The starting design was a 113-residue nanobody modelled against a GIY-YIG nuclease family protein from Actinomycetes.

Target sequence: MTATLPTGPILTVGRLGSLPGAAGRYFHQSLFEAIPWSRRWIFDDADIVTAIYLISDSQDRLRWLGQVNRNDGLPGRLAQHHTSPTKRAVFAKIRILHLADWTPPEAIDTIEGRCADLLQIRQSMRPRVWPSASAWPELVV

Starting nanobody: DVQLQASGGGSVQAGGSLRLSCVASQNISRLLAMGWYRQVPGSQRERVALILLNLIRPAGSVEGRFTISRDNAKNSIYLQMNNLKPEDSAVYYCRATLDGDYWGQGTQVTVSS

Structure prediction before any mutation:
């Protein structure tokens, strides 16, 4: 990654409200009332292993849209992000789109891509690249 | 600071039920997280159930037998424990997270076969 992170749109109620639909039949829950980045340790016991997550700055501007589907789950992914001084400088809040634990990897990719389309970030947050959502009706709905 | 007082433990036969209560000294509506943990002597505390804002995460080890809930009007969180087994015997602690991490003093649950 470069020394600076792109800045995305403000995560308004309207923008966040469109995201549960992107998960389709794999939707489990959403946690869109933001958790402070300084309190990310509360996820250590939450057993969130499969999710799309959104990290914003203190002004609720999107700074990272990502996925987790790892043995160490969400805590492992957040710890990895925290090793970066560039990310520590701007990451302020976490929001979660929690997916079913059995969600296939290609469906997770497609859901992430659909979220990127709904947030309209493919152009505005370059050089970041998100997966295609073209298979979304077939794999997720 | 948040002070937590856990109660409702006791002795029960296998297959029975208990309801644990945890009363907070402050308004619980602003807590980031609330949970119940248990500990057998010589072991680490383990999560039994967690409320993270609106997300509820029971531990797989309780296999859907336990339900966590809260009553903001009474500043209380609860753990309903059904179909209790001898391996559920432990000291049960409530936990709350606001500006820090706060623990109750615990309540003993003993399940006899």
């Amino acid at each position: 990654m470069t020394a600076t992170l792109p800045t995305g749109p403000i995560l308004t109620v309207g923008r966040l409200g469109s995201l549960p639909g992107a998960a389709g039949r794999y939707f489990h829950q959403s946690l869109f009332e933001a958790i402070p980045w300084s309190r990310r340790w509360i996820f250590d016991d939450a057993d969130i292993v499969t999710a799309i997550y959104l990290i914003s700055d203190s002004q609720d501007r999107l700074r990272w849209l990502g996925q987790v589907n790892r043995n160490d789950g969400l805590p492992g992914r957040l710890a990895q992000h925290h090793t970066s001084p560039t990310k520590r400088a701007v990451f302020a809040k976490i929001r979660i789109l929690h997916l079913a634990d059995w969600t296939p990897p290609e469906a997770i990719d497609t859901i992430e891509g659909r979220c990127a389309d709904l947030l309209q970030i493919r152009q505005s947050m370059r050089p970041r690249v998100w997966p295609s959502a073209s298979a979304w009706p077939e794999l997720v709905v | 600071d948040v002070q937590l007082q856990a109660s409702g433990g006791g002795s029960v036969q296998a297959g029975g039920s208990l309801r644990l209560s945890c009363v907070a000294s402050q308004n619980i509506s602003r807590l980031l997280a609330m949970g119940w943990y248990r500990q057998v002597p010589g072991s680490q505390r383990e999560r039994v159930a967690l409320i993270l804002l609106n997300l509820i995460r029971p531990a797989g080890s309780v296999e859907g037998r336990f339900t966590i809930s809260r009553d903001n009007a009474k500043n209380s969180i609860y753990l309903q424990m059904n179909n209790l087994k001898p391996e559920d015997s432990a000291v049960y602690y409530c936990r709350a997270t606001l500006d820090g991490d706060y623990w109750g003093q615990g309540t003993q649950v003993t399940v006899s076969s």

The nanobody sat with its CDR2 loop against a largely hydrophobic surface that included the target's Leu31, Ile35, Ile42 and Phe43, while CDR3 met the target's Arg39, Trp41 and Ile42. Alongside, the binder's Tyr37, Arg47 and Arg95 engaged an acidic loop containing the target's Asp45 and Asp47. Numbering here is sequential along each chain and follows no antibody scheme. All structures and binding effects described, however plausible, were computed rather than measured.

## Variant 1: L55P and D99N

With L55P and D99N, the design ranked lower than its parent, the starting nanobody. The binder's Leu55 had rested against the target's Gln29 and Ile48, whereas Asp99 only grazed target Arg39. The variant could not be placed reliably. Proline may have distorted CDR2 or removed useful packing, though its effect was not isolated.

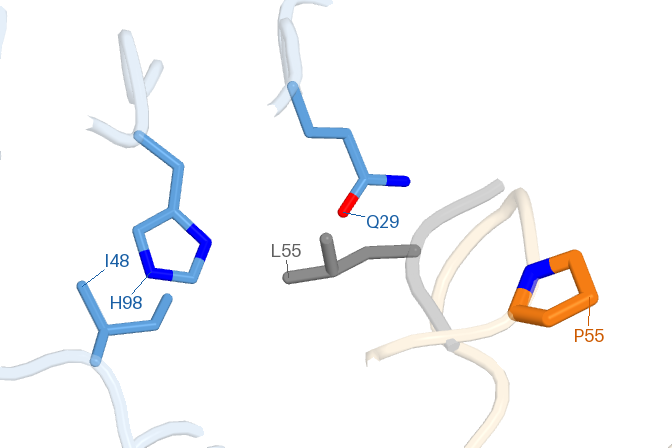
L55P beside the target's Gln29, Ile48 and His98, with the old side chain in gray, the new one in orange and target residues in blue. Here and below, any dashes link polar atoms that lie close in one sampled model; the text counts only contacts that most of the models share.

## Variant 2: L52E and N54W

The CDR2 pair L52E and N54W was disfavored by the calculation. In the parent, Leu52 nestled among the target's Leu31, Ile42 and Phe43, and Asn54 lay loosely beside the target strand running from Gln29 to Leu31. No dependable complex emerged. Burying a carboxylate among hydrophobic residues is usually costly, and the bulky tryptophan may have added to the problem.

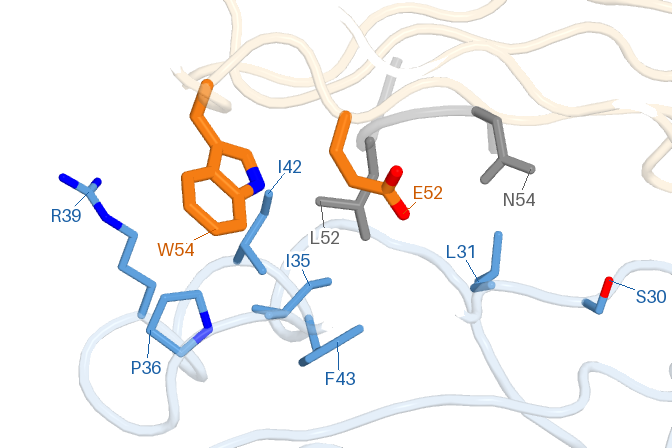
L52E and N54W, with target residues including Ser30, Leu31, Ile42 and Phe43.

## Variant 3: L52F and L53I

Substituting L52F and L53I lowered predicted affinity. Both binder leucines had touched the target's Leu31, with Leu53 also reaching its Glu33 and Ile35. The new binding geometry was uncertain, but since both replacements were hydrophobic, the result suggested that size and shape mattered here too.

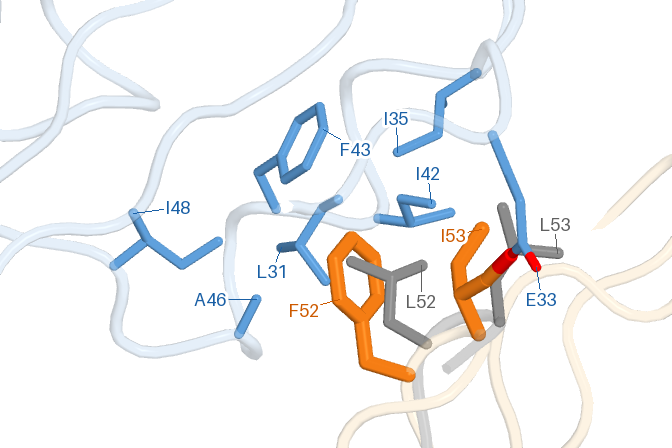
L52F and L53I near the target's Leu31, Glu33, Ile35, Ile42 and Phe43.

## Variant 4: R57L

With the single CDR2 substitution R57L, predicted affinity rose sharply. The binder's Arg57 had hydrogen-bonded to the target backbone at Ala46 and Asp47 and leaned on target His98. Leucine gave up those interactions and settled against Ala46.

Contacts also appeared elsewhere: binder Ala33 met target Ile42, binder Asn54 hydrogen-bonded to the backbone of target Ser30, and binder Leu55 touched that same serine. A shorter, uncharged side chain probably let CDR2 seat more snugly, outweighing the lost hydrogen bonds. This variant became the parent.

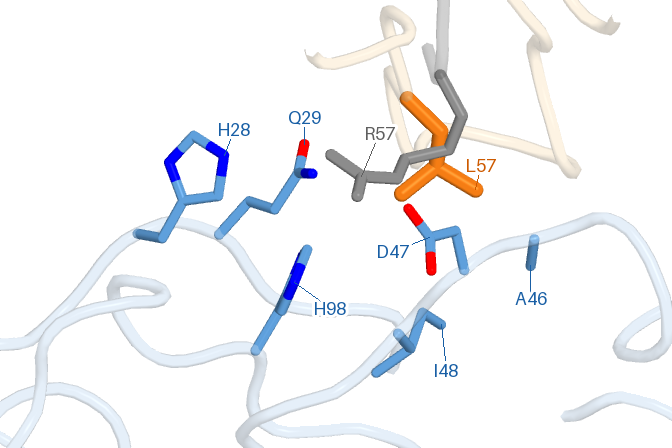
R57L with the target's Ala46, Asp47, Ile48 and His98.

## Variant 5: L53F and L98I

Adding L53F and L98I gave a design inferior to the new parent by the score. At binder position 53, phenylalanine kept leucine's contacts with the target's Leu31 and Glu33 but lost Ile35. In CDR3, Ile98 preserved the backbone hydrogen bond to target Arg39. The missing hydrophobic contact offered a plausible explanation, although either substitution could have contributed.

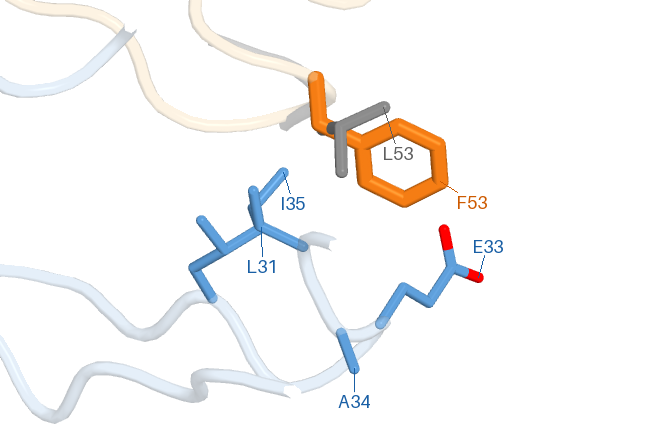
L53F alongside the target's Leu31, Glu33, Ala34 and Ile35.

## Variant 6: N54M and G100Y

The combination of N54M and G100Y ranked far lower than the parent. The binder's Asn54 had bonded to the backbone of target Ser30, and Gly100 had only skimmed the target's Arg39 and Trp41. Modelling found no convincing arrangement for the variant. Methionine is a poor replacement for a hydrogen-bonding amide, and tyrosine may have crowded or stiffened CDR3.

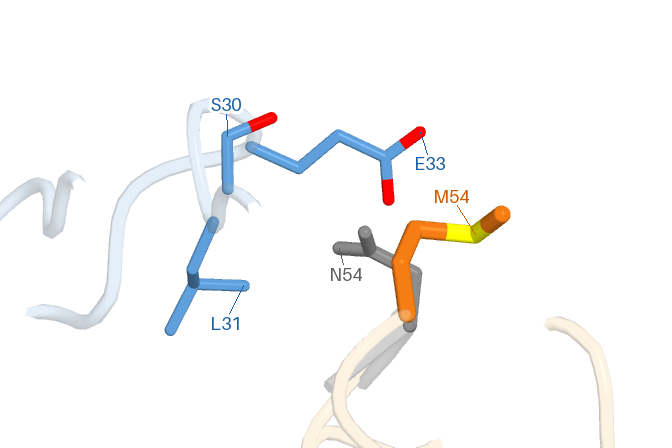
N54M next to the target's Ser30, Leu31 and Glu33.

## Variant 7: L55S

On its own, L55S made predicted affinity fall steeply. The parent's Leu55 lay across the target's Gln29, Ser30 and Leu31, a stretch that a small polar serine would struggle to cover. Although the variant's position on the target was unresolved, this single change suggested that leucine's nonpolar bulk helped hold CDR2 against the strand.

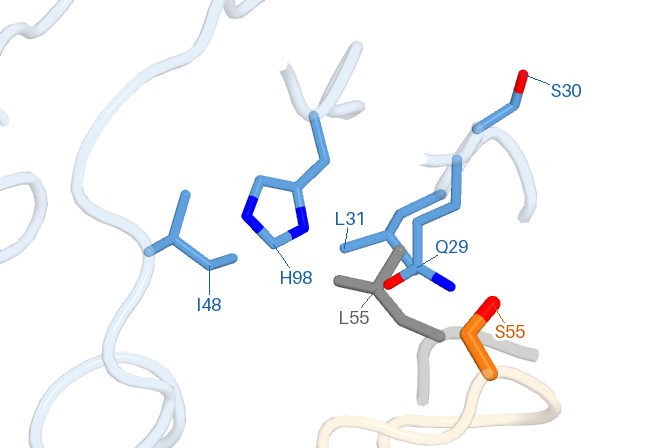
L55S and the target's Gln29, Ser30, Leu31, Ile48 and His98.

## Variant 8: N54G and L98T

Together, N54G and L98T were disfavored by the calculation. Glycine at binder position 54 lost the hydrogen bond to target Ser30 and only brushed the neighboring Gln29 and Leu31. The binder's Thr98 kept the backbone bond to target Arg39, but its Ala33 lost contact with target Ile42. A more flexible, less firmly anchored CDR2 was one possible cause.

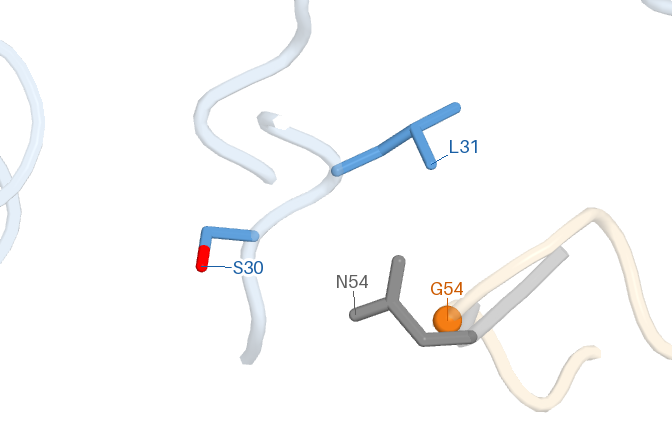
N54G beside the target's Ser30 and Leu31.

## Variant 9: L55N and G100L

For L55N with G100L, predicted affinity was much lower. The binder's Asn55 hydrogen-bonded to the backbone of target Ser30 and still touched Leu31, but gave up leucine's contact with Gln29. Binder Leu100, like the glycine before it, hardly engaged the target.

Nearby, binder Asn54 switched its hydrogen bond from target Ser30 to Glu33, and binder Leu53 left target Leu31, while binder Leu32 gained target Pro36. The new contacts apparently did not repay the lost ones, in keeping with the serine result at position 55.

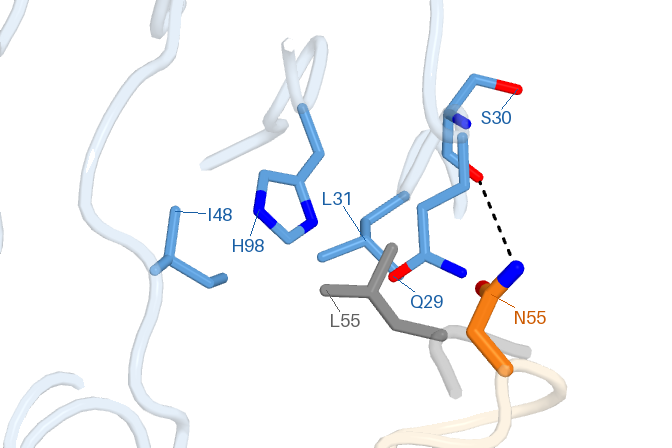
L55N with target residues including Gln29, Ser30 and Leu31.

## Variant 10: L32V and L57F

The variant carrying L32V and L57F was far inferior by the score. Leu32 in CDR1 had lain against the target's Arg39 and Ile42, and Leu57 in CDR2 against its Ala46. With no trustworthy model of the new complex, the cause stayed open: valine may have been too short, phenylalanine too large, or both.

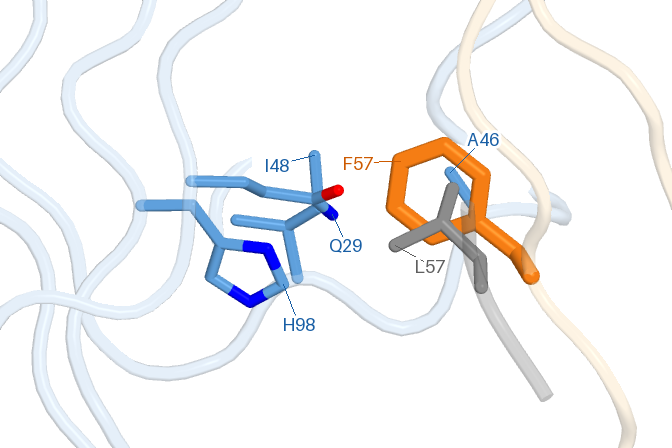
L57F near the target's Gln29, Ala46, Ile48 and His98.

## Variant 11: L98G

L98G left predicted affinity essentially unchanged. Binder position 98 lost its backbone hydrogen bond to target Arg39, but the binder's Asp99 formed a salt bridge with that arginine, perhaps compensating. The leucine side chain itself seemed dispensable. The parent was retained, with R57L still its only substitution.

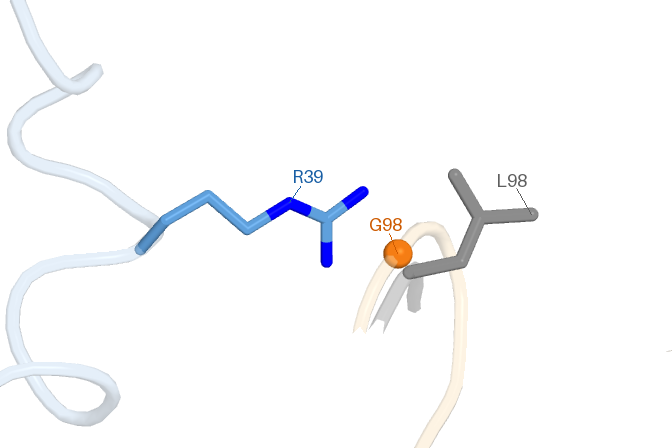
L98G beside the target's Arg39.

## Variant 12: R95Y

R95Y in CDR3 was strongly disfavored by the calculation. The binder's Arg95 had formed a salt bridge with target Asp45, which neutral tyrosine could not reproduce. The variant had no well-defined binding mode, and the simplest inference was that this acidic loop needed a positively charged partner.

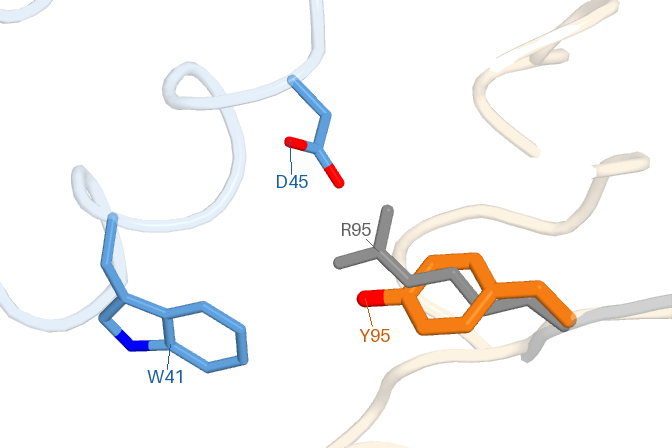
R95Y laid onto the parent's pose, with the target's Trp41 and Asp45.

## Variant 13: N54R and I56N

Introducing N54R and I56N brought a large fall in predicted affinity. In the parent, Asn54 bonded to the backbone of target Ser30, and the backbone of Ile56 bonded to target Gln29. The new contacts could not be established. Arginine may have been too long for the close approach to the strand, while asparagine, though able to keep a backbone bond, might have altered the loop's shape.

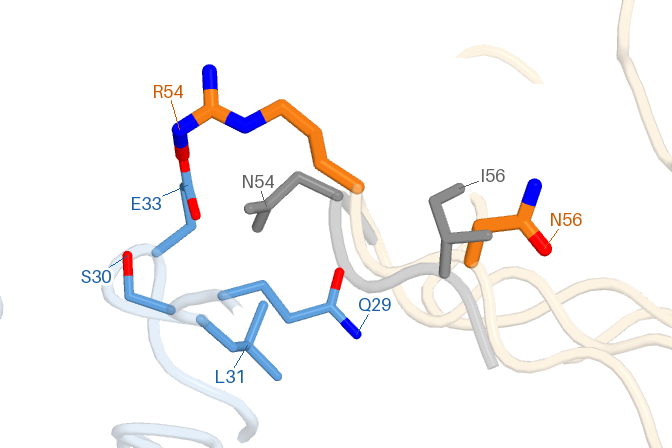
N54R and I56N with the target's Gln29, Ser30, Leu31 and Glu33.

## Variant 14: L52I and L98Q

The pairing of L52I and L98Q ranked far higher than the parent. The binder's Ile52 kept the contacts with target Ile42 and Phe43 and exchanged Leu31 for Ile35. Binder Gln98 maintained the backbone bond to target Arg39, while binder Ala33 lost its contact with target Ile42.

Isoleucine branches closer to the backbone than leucine and may have fitted the hydrophobic patch better. Glutamine may also have suited a position where a nonpolar side chain added little, so neither could take sole credit. Both joined R57L in the new parent.

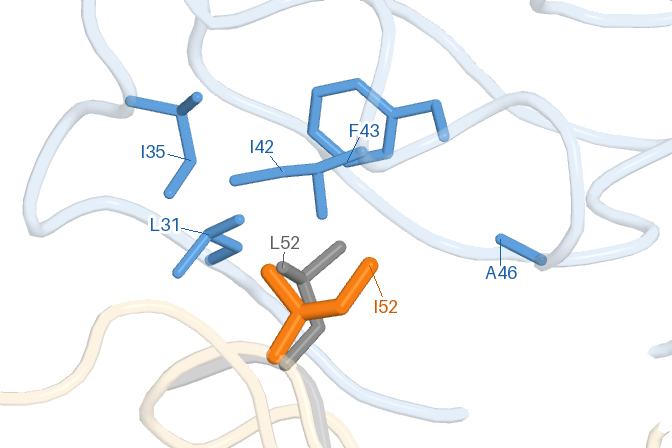
L52I among the target's Leu31, Ile35, Ile42, Phe43 and Ala46.

## Variant 15: N54S and T97S

With N54S and T97S, predicted affinity rose. The binder's Ser54 kept the hydrogen bond to the backbone of target Ser30 and added one to target Glu33, which binder Leu53 no longer touched. In CDR3, Ser97 met the target's Trp41 and Ile42 as threonine had. The compact hydroxyl's added bond at position 54 was a plausible source of the gain, though it was not tested alone. Both substitutions were carried forward.

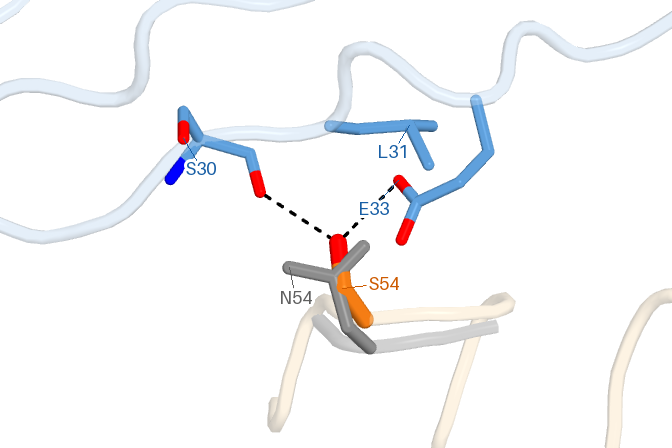
N54S alongside the target's Ser30, Leu31 and Glu33.

## Variant 16: L32K and D101S

L32K plus D101S proved markedly inferior to the updated parent by the score. The binder's Leu32 had been tucked against the target's Ile35, Pro36, Arg39 and Ile42, and its Asp101 against target Trp41. No reliable placement was found. Lysine would have brought positive charge into a mostly nonpolar site beside an arginine, and serine may have covered less of the tryptophan.

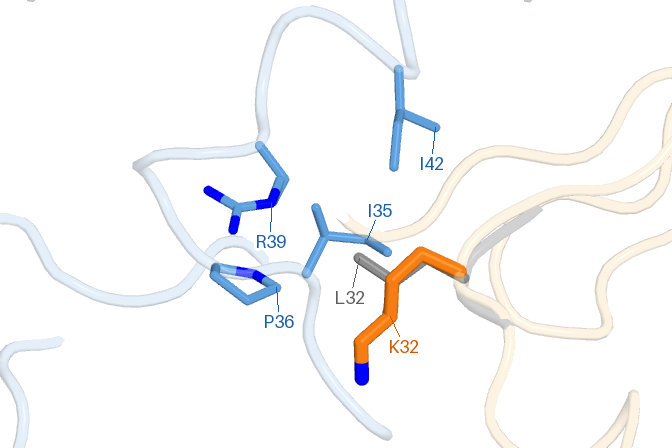
L32K laid onto the parent's pose, with the target's Ile35, Pro36, Arg39 and Ile42.

## Variant 17: I52T and L57I

The design with I52T and L57I ranked far lower. The parent's Ile52 had contacted the target's Ile35, Ile42 and Phe43, and its Leu57 had rested on target Ala46. How the variant would sit remained unclear. Threonine probably offered too little nonpolar surface, and the altered branching at position 57 may have fitted poorly. Neither substitution was kept.

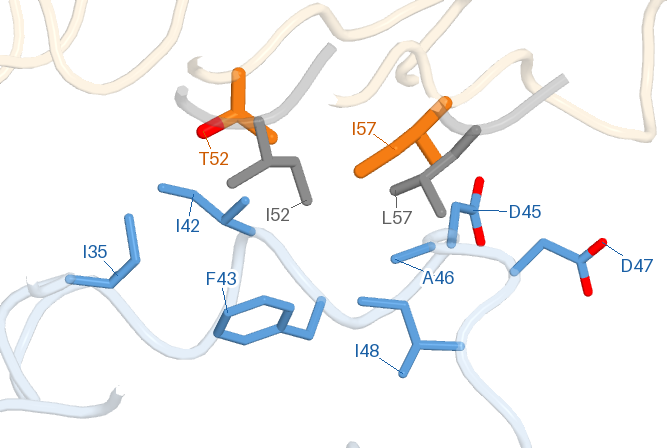
I52T and L57I with target residues including Ile35, Ile42, Phe43 and Ala46.

## The final design and what the target wants

The best design overall was variant 15, which carried L52I, N54S, R57L, T97S and L98Q. It ranked far higher than the starting nanobody, and its interface was predicted with confidence.

Final nanobody: DVQLQASGGGSVQAGGSLRLSCVASQNISRLLAMGWYRQVPGSQRERVALIILSLILPAGSVEGRFTISRDNAKNSIYLQMNNLKPEDSAVYYCRASQDGDYWGQGTQVTVSS

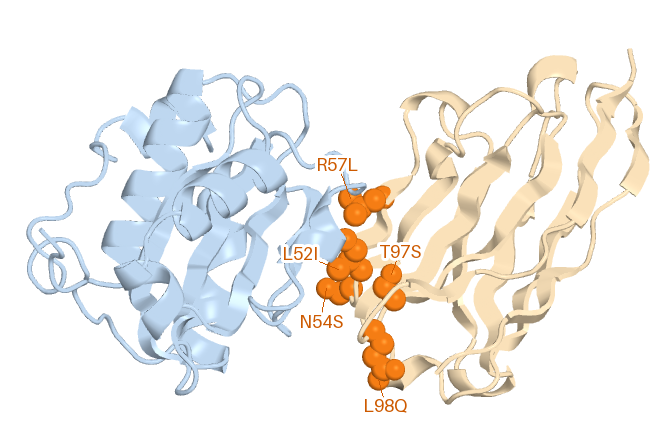
The whole final complex, with the target in pale blue, the binder in pale orange and the side chains that differ from the start as orange spheres.

The predictions favored a binder whose CDR2 presented medium-sized aliphatic side chains: isoleucine at 52 against the target's Ile35, Ile42 and Phe43, leucines at 53 and 55 around its Leu31, and leucine at 57 on its Ala46. Single substitutions supported the choices at 55 and 57 most directly. Leu32 in CDR1 extended this hydrophobic surface.

Around that core, the favored design placed a small hydrogen-bonding residue at binder position 54 and kept the backbone bond from binder Ile56 to target Gln29. It paired binder Arg95 with target Asp45, supported by the framework's Tyr37 and Arg47, which were never varied. In CDR3, Ser97 and Asp101 covered target Trp41, while position 98 bonded through its backbone and appeared more tolerant of change.

The calculations argued most clearly against shrinking the binder's Leu55 to a polar residue, keeping arginine at 57 or giving up the salt bridge at 95. Paired substitutions also cautioned against charge at binder positions 32 and 52, a polar residue at 52, aromatic rings at 52, 53 and 57, and either glycine or a large side chain at 54.